The target is a transposase IS30-like helix-turn-helix domain protein from a marine sediment metagenome, possibly one domain of a longer chain.

Target sequence: MCHKEKNFLEMKVIIKSEIDEENVNEYINRYLKSRYLKKEDLKRREHTKQKEDLIQQLKKRSNLSKRKIAILIGVNRETVRKASKEPSP

The binder is a helical minibinder of 85 residues.

Starting sequence: PSDKEIIRLLKKLINMLNDHMDDFEEGEPDEEEFKELIKIFFKRSKIFINLIKMMKDKKLKKKYMMELLKITIRFLNIVKKFMSQ

Predicted complex (target, then binder):
Amino acid sequence: MCHKEKNFLEMKVIIKSEIDEENVNEYINRYLKSRYLKKEDLKRREHTKQKEDLIQQLKKRSNLSKRKIAILIGVNRETVRKASKEPSP
Amino acid sequence: PSDKEIIRLLKKLINMLNDHMDDFEEGEPDEEEFKELIKIFFKRSKIFINLIKMMKDKKLKKKYMMELLKITIRFLNIVKKFMSQ
Repeated sequence: MCHKEKNFLEMKVIIKSEIDEENVNEYINRYLKSRYLKKEDLKRREHTKQKEDLIQQLKKRSNLSKRKIAILIGVNRETVRKASKEPSP
Repeated sequence: PSDKEIIRLLKKLINMLNDHMDDFEEGEPDEEEFKELIKIFFKRSKIFINLIKMMKDKKLKKKYMMELLKITIRFLNIVKKFMSQ
């Protein structure tokens, strides 16, 4: 195996997060659909845990900034910063 | 890998680095957020340099070295400002 080809693939993996700008909306839609929720439902107090979990999943699995996560979910940046570091399974 | 594929990755790195620096500058960052920005910058800059080394077109290599320089200068200005507080 060529050294350059192996190194390139390793760098590509590091750059590509599981979730990125290209697939994040699809991820959010899939997350919500599997829980029988719509995006506007995340504003309800009864769904606070799902909102926090979604934020934590994006923080852990993506290369997105807190600012971009806040815009995508419709919360302020401080809510994203304060979300628990350990997402639910 | 072609120069075209390398450029796609370099553009992703540029967007990500600028986004994190935008986020840092808009907020009221604490020391933990500053340490995270430093980690992000150094990790991604190392990859940026390695990708540039793989490019074949000399004009494109120069172009993206200049882009890395701009990002580095921006990062150093952020460090200077934060450390002066």

The site on the target includes a hydrophobic helix face (Phe8, Met11, Ile14, Ile15), a loop (Asn63 to Ser65) and a basic patch (Lys66, Arg67, Lys68, Arg77, Arg81). Nothing here is measured: all structures and effects on binding are computed. Each trial mutates the parent sequence, the best binder so far.

Problem: What do H20F in helix 1, and E33I and L51G in helix 2, do to the starting binder?

Solution: They bring a large predicted loss, with no reliable pose. Binder His20 hydrogen-bonds to the backbone of target Asn63, Glu33 pairs with target Lys66 and Arg77, and Leu51 covers target Phe8 and Met11. The replacements probably cannot fill these roles.

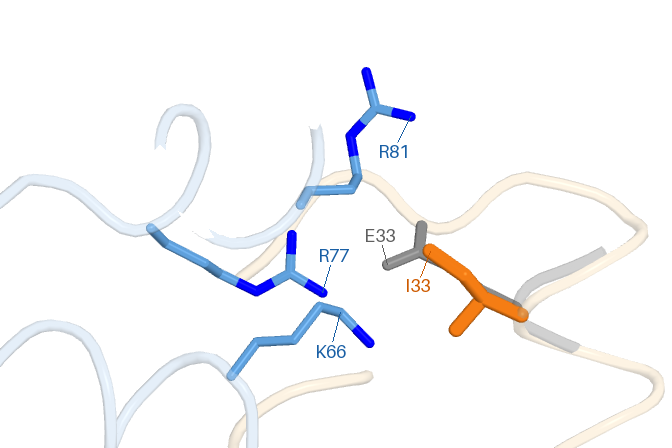
E33I overlaid on the parent pose near target Lys66, Arg77 and Arg81, with the old side chain gray, the new orange and target residues blue. The close-ups each come from a single predicted structure, whose polar contacts are dashed; the text goes by what most predictions agree on, which may be fewer bonds.

Problem: How do E26D, E32N, E33F and R44K fare?

Solution: The calculation disfavors them and cannot place the binder confidently. Binder Glu26, Glu32 and Glu33 all form salt bridges, so shortening one and neutralizing two plausibly weakens attraction to the basic target.

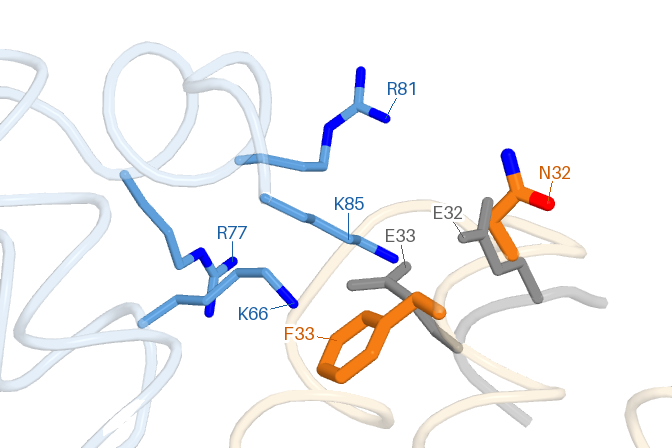
E33F and E32N beside target Lys66, Arg77, Arg81 and Lys85.

Problem: What about P1V, H20E, E33A and R44K?

Solution: This set is predicted to be damaging, and its pose is uncertain. Alanine cannot keep binder Glu33's salt bridges, and glutamate cannot donate a hydrogen bond as histidine can. Either might matter.

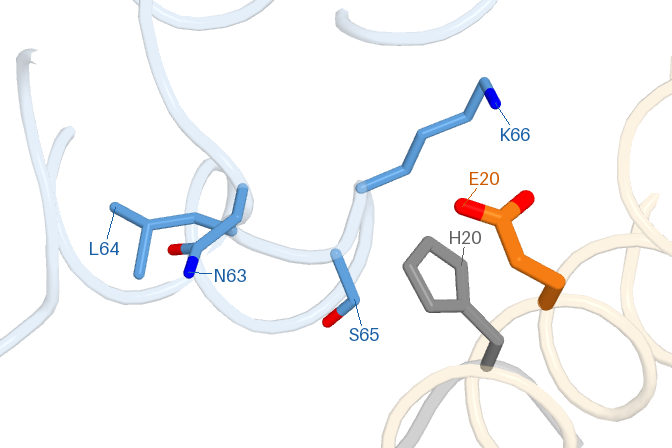
H20E beside target Asn63, Leu64, Ser65 and Lys66.

Problem: What follows from D19G and H20T, neighbors in helix 1?

Solution: The result is a predicted loss, without a dependable pose. In the parent sequence, Asp19 hydrogen-bonds to target Ser65 and pairs with target Arg67, while His20 holds target Asn63. Smaller residues probably fall short of this loop, and glycine may loosen the helix.

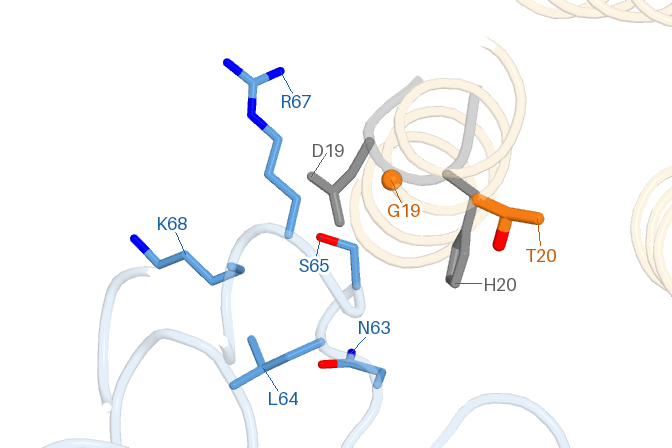
D19G and H20T facing target Asn63 to Ser65, Arg67 and Lys68.

Problem: How do K12E, D23N, E26D and E32D compare with the parent sequence?

Solution: They are disfavored by the calculation, which leaves the pose unresolved. Binder Lys12 pairs with target Asp20 and Glu22, which could repel a glutamate. Asparagine also lacks the charge that links binder Asp23 to target Arg77.

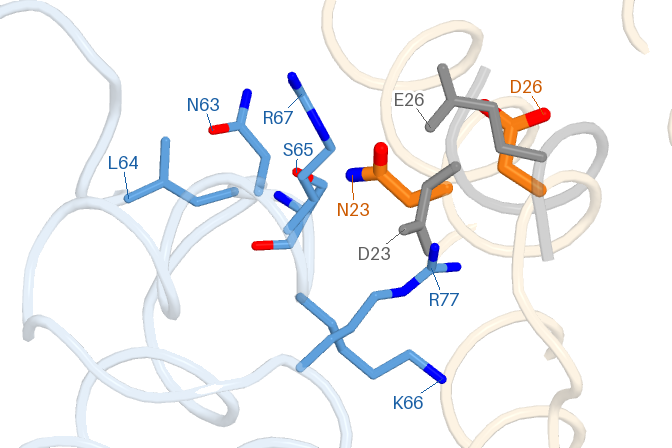
D23N and E26D near target Asn63 to Arg67 and Arg77.

Problem: What happens with E5Y, K12R and D23E, all in helix 1?

Solution: The combination is predicted to be severely damaging, and no trustworthy pose emerges. Tyrosine cannot keep binder Glu5's salt bridge to target Lys12. The other mutations preserve charge, but length may matter, since binder Asp23 hydrogen-bonds to the backbone of target Arg67.

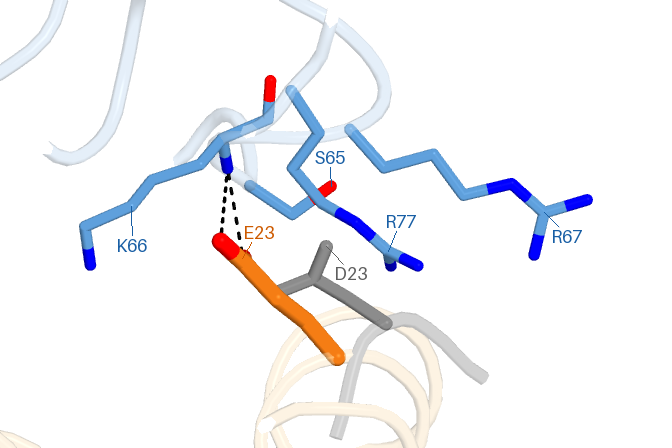
D23E beside target Ser65, Lys66, Arg67 and Arg77.

Problem: What is the effect of N18M, D30T, E33D and I47L?

Solution: They give a predicted gain and enter the parent sequence. Binder Asp33 keeps the bridge to target Lys66, and Leu47 retains target Met11 but leaves Ile14 and Ile15. Binder Thr30, in a loop, gives up a bridge to target Arg81, and Met18 makes no lasting contact. The mutated residues thus touch less, so the benefit may lie elsewhere: binder Arg44 now pairs with target Glu18, Leu9 reaches target Lys16, and Met54 reaches target Asn7.

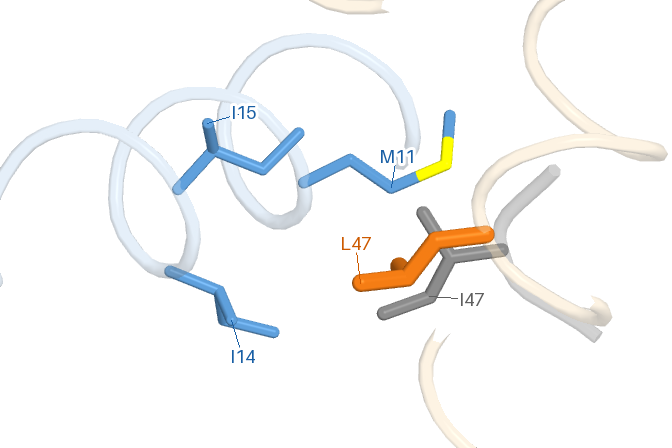
I47L against target Met11, Ile14 and Ile15.

Problem: How does this parent sequence respond to E5R, D22P and G27A?

Solution: A large predicted loss follows, with no convincing pose. Arginine replaces binder Glu5, the partner of target Lys12, inviting repulsion. Positions 22 and 27 only graze the target, but proline could distort helix 1, and alanine could restrict the loop after it.

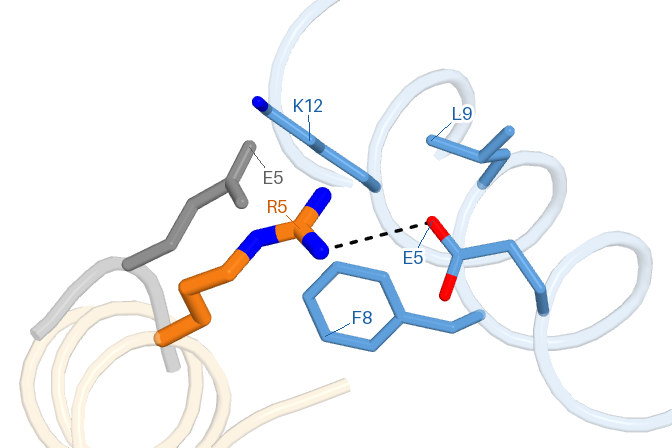
E5R near target Glu5, Phe8, Leu9 and Lys12.

Problem: What do R8Q, L13I and M16I do in helix 1?

Solution: They are predicted to be advantageous and are carried forward. Binder Ile13 still lies against target Ile15, Ile16 still meets target Asn63, and Gln8 stays off the interface. Binder Lys12 adds packing against target Asp20, while Glu5 loses its salt bridge. Less positive charge might suit this basic target, but the contacts do not clearly explain the gain.

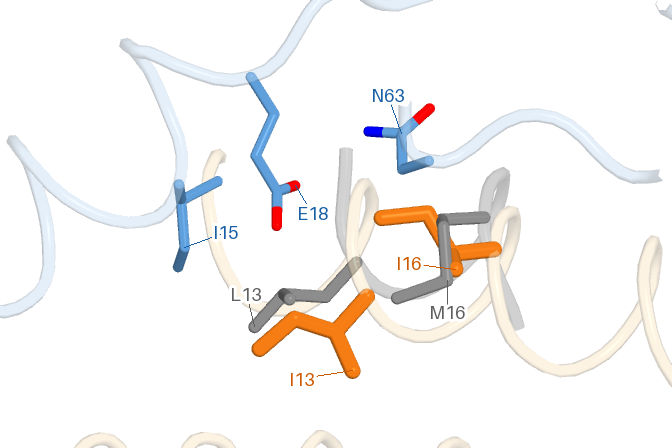
M16I and L13I near target Ile15, Glu18 and Asn63.

Problem: What comes of P1W, E32L and D33E?

Solution: The calculation strongly disfavors them. Yet binder Trp1 touches target Lys12 as well as Phe8, Glu33 bridges target Lys66 and Arg77, and position 32 has little contact to lose. Binder Leu9 and Ile13 lose target Lys12 and Ile15 respectively, suggesting that helix 1 sits less well.

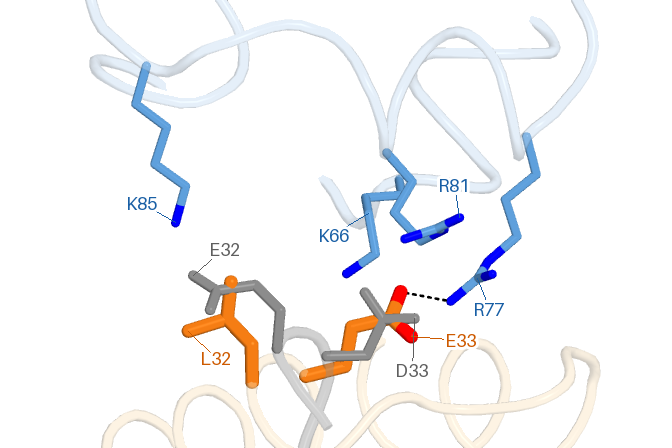
D33E and E32L near target Lys66, Arg77, Arg81 and Lys85.

Problem: How do P1L, R44Q and M54Q fare?

Solution: They produce a large predicted loss. Binder Met54 spans target Lys4, Asn7, Phe8 and Met11, whereas polar Gln54 keeps only Phe8. Binder Gln44 loses the bridge to target Glu18. Although Leu1 still meets target Phe8, binder Lys12 and Ile13 both leave target Ile15, so thinner hydrophobic packing is a likely contributor.

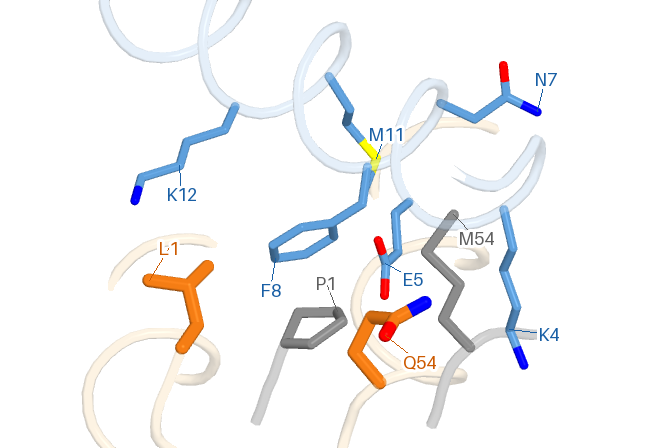
M54Q and P1L near target Lys4, Glu5, Asn7, Phe8, Met11 and Lys12.

Problem: What about I6A in helix 1 with R44F in helix 2?

Solution: The pair is predicted to be tolerated, scoring about level, and the parent sequence stays. Binder Phe44 trades the bridge to target Glu18 for packing against target Ile15 and Asn63, while Ala6 nearly loses target Phe8. The two effects may cancel.

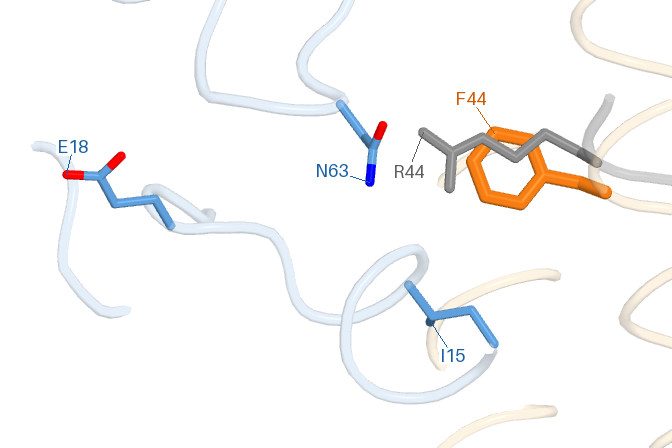
R44F near target Ile15, Glu18 and Asn63.

Problem: What do Q8E and K12I do together?

Solution: They are predicted to be very damaging. Binder Ile12 keeps target Ile15 but loses the salt bridge to target Asp20, and Glu8 only brushes target Lys16. Lysine seems suited here because it offers both a nonpolar stem and a charged tip.

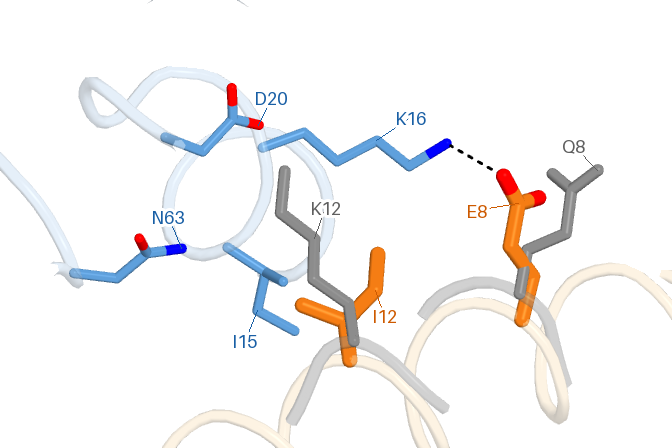
K12I and Q8E near target Ile15, Lys16, Asp20 and Asn63.

Problem: What happens when R44F accompanies N77K in helix 3?

Solution: The calculation favors this pair, and both mutations join the parent sequence. Binder Phe44 rests on target Asn63, Leu47 reaches target Ile15, and Leu9 and Lys12 reach target Lys16, though Met54 loses target Asn7 and Met11. Binder position 77 has no stable contact before or after. Keeping Ile6 may let the phenylalanine pay off, but an indirect effect of N77K cannot be excluded.

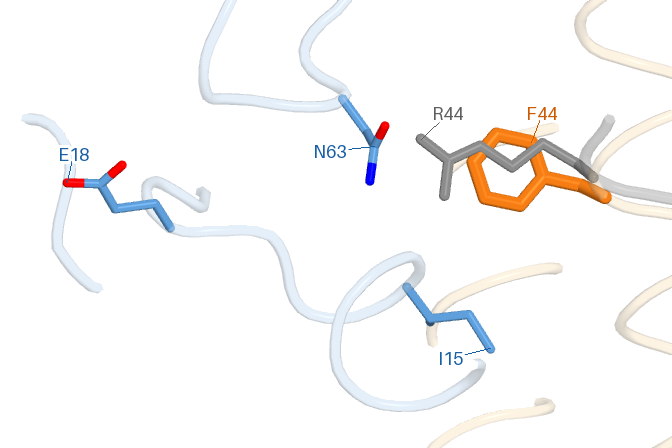
R44F with target Ile15, Glu18 and Asn63.

Problem: How do T30V, D33S, F44Y and L47I compare?

Solution: They amount to a predicted loss. Binder Ser33 forfeits the bridge to target Lys66, and Tyr44 only skims target Asn63. Binder Ile47 adds target Ile14, and position 30 remains marginal. The lost bridge and looser aromatic packing may outweigh the added contact.

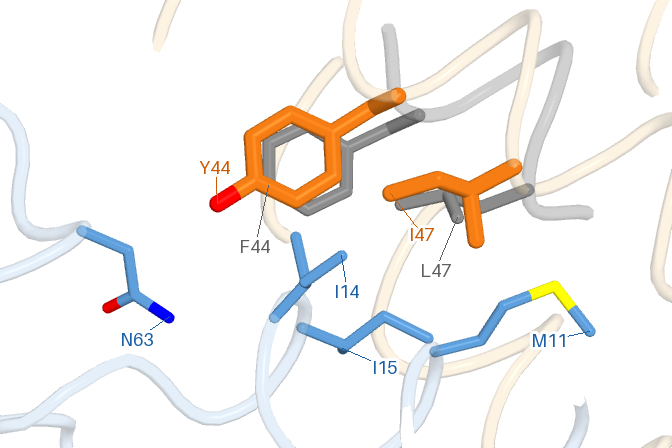
L47I and F44Y near target Met11, Ile14, Ile15 and Asn63.

Problem: What results from L9M, E26F, L47K and L51F?

Solution: They are heavily disfavored by the calculation, and the pose is unreliable. The three binder leucines cover target Phe8, Met11 and Ile15, where a charge or a different shape may fit poorly. Phenylalanine also cannot maintain binder Glu26's bridge to target Arg67.

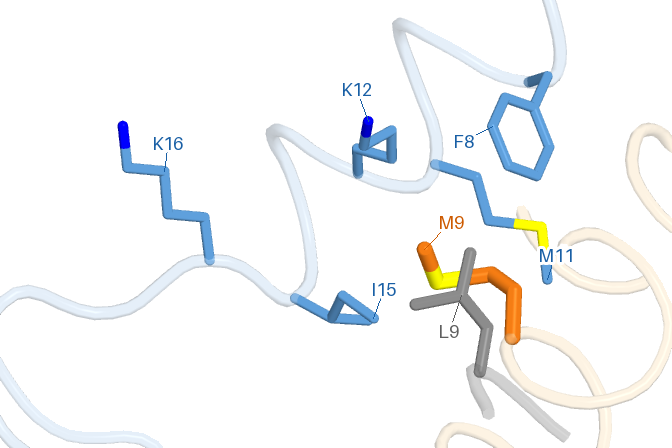
L9M near target Phe8, Met11, Lys12, Ile15 and Lys16.

Problem: What do D19Q, H20F and L47H do?

Solution: They cause a large predicted loss. Binder Gln19 and Phe20 lose the hydrogen bonds to target Ser65 and Asn63, along with the bridge to target Lys68. Binder His47 touches target Ile14 instead of Met11 and Ile15. Both the polar and the hydrophobic anchors appear weakened.

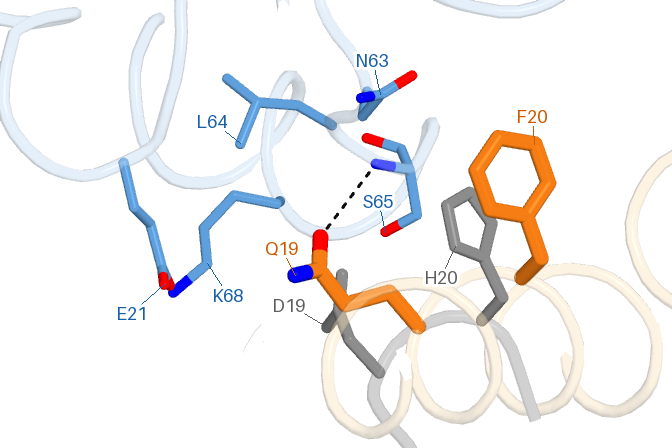
D19Q and H20F near target Glu21, Asn63 to Ser65 and Lys68.

The best design overall carries R8Q, L13I, M16I, N18M, D30T, E33D, R44F, I47L and N77K. It is predicted to be far better than the start, with a confidently modelled interface.

Final sequence: PSDKEIIQLLKKIINILMDHMDDFEEGEPTEEDFKELIKIFFKFSKLFINLIKMMKDKKLKKKYMMELLKITIRFLKIVKKFMSQ

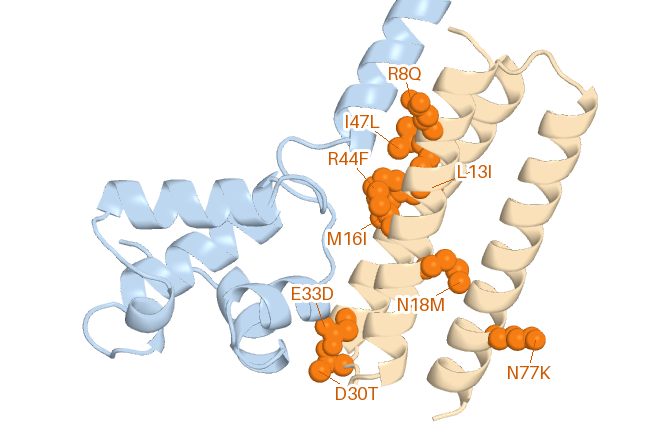
The final complex, with the target pale blue, the binder pale orange and mutated side chains as orange spheres.

Because mutations come in groups, preferences at single positions remain inferences. The predictions favor nonpolar binder residues over target Phe8, Met11 and Ile15: Ile6, Leu9, Ile13, Leu47, Leu51 and Met54. Around target Asn63 and Ser65, they favor binder Ile16 and Phe44 for packing, with Asp19 and His20 for hydrogen bonds. The basic patch is best met by acidic binder residues (Asp23, Glu26, Asp33 and Glu36), and target Asp20 by binder Lys12. The predictions argue against polar or charged replacements on the hydrophobic face, against removing the hydrogen bonds to the loop, and against neutralizing binder positions 12, 23, 26 or 33.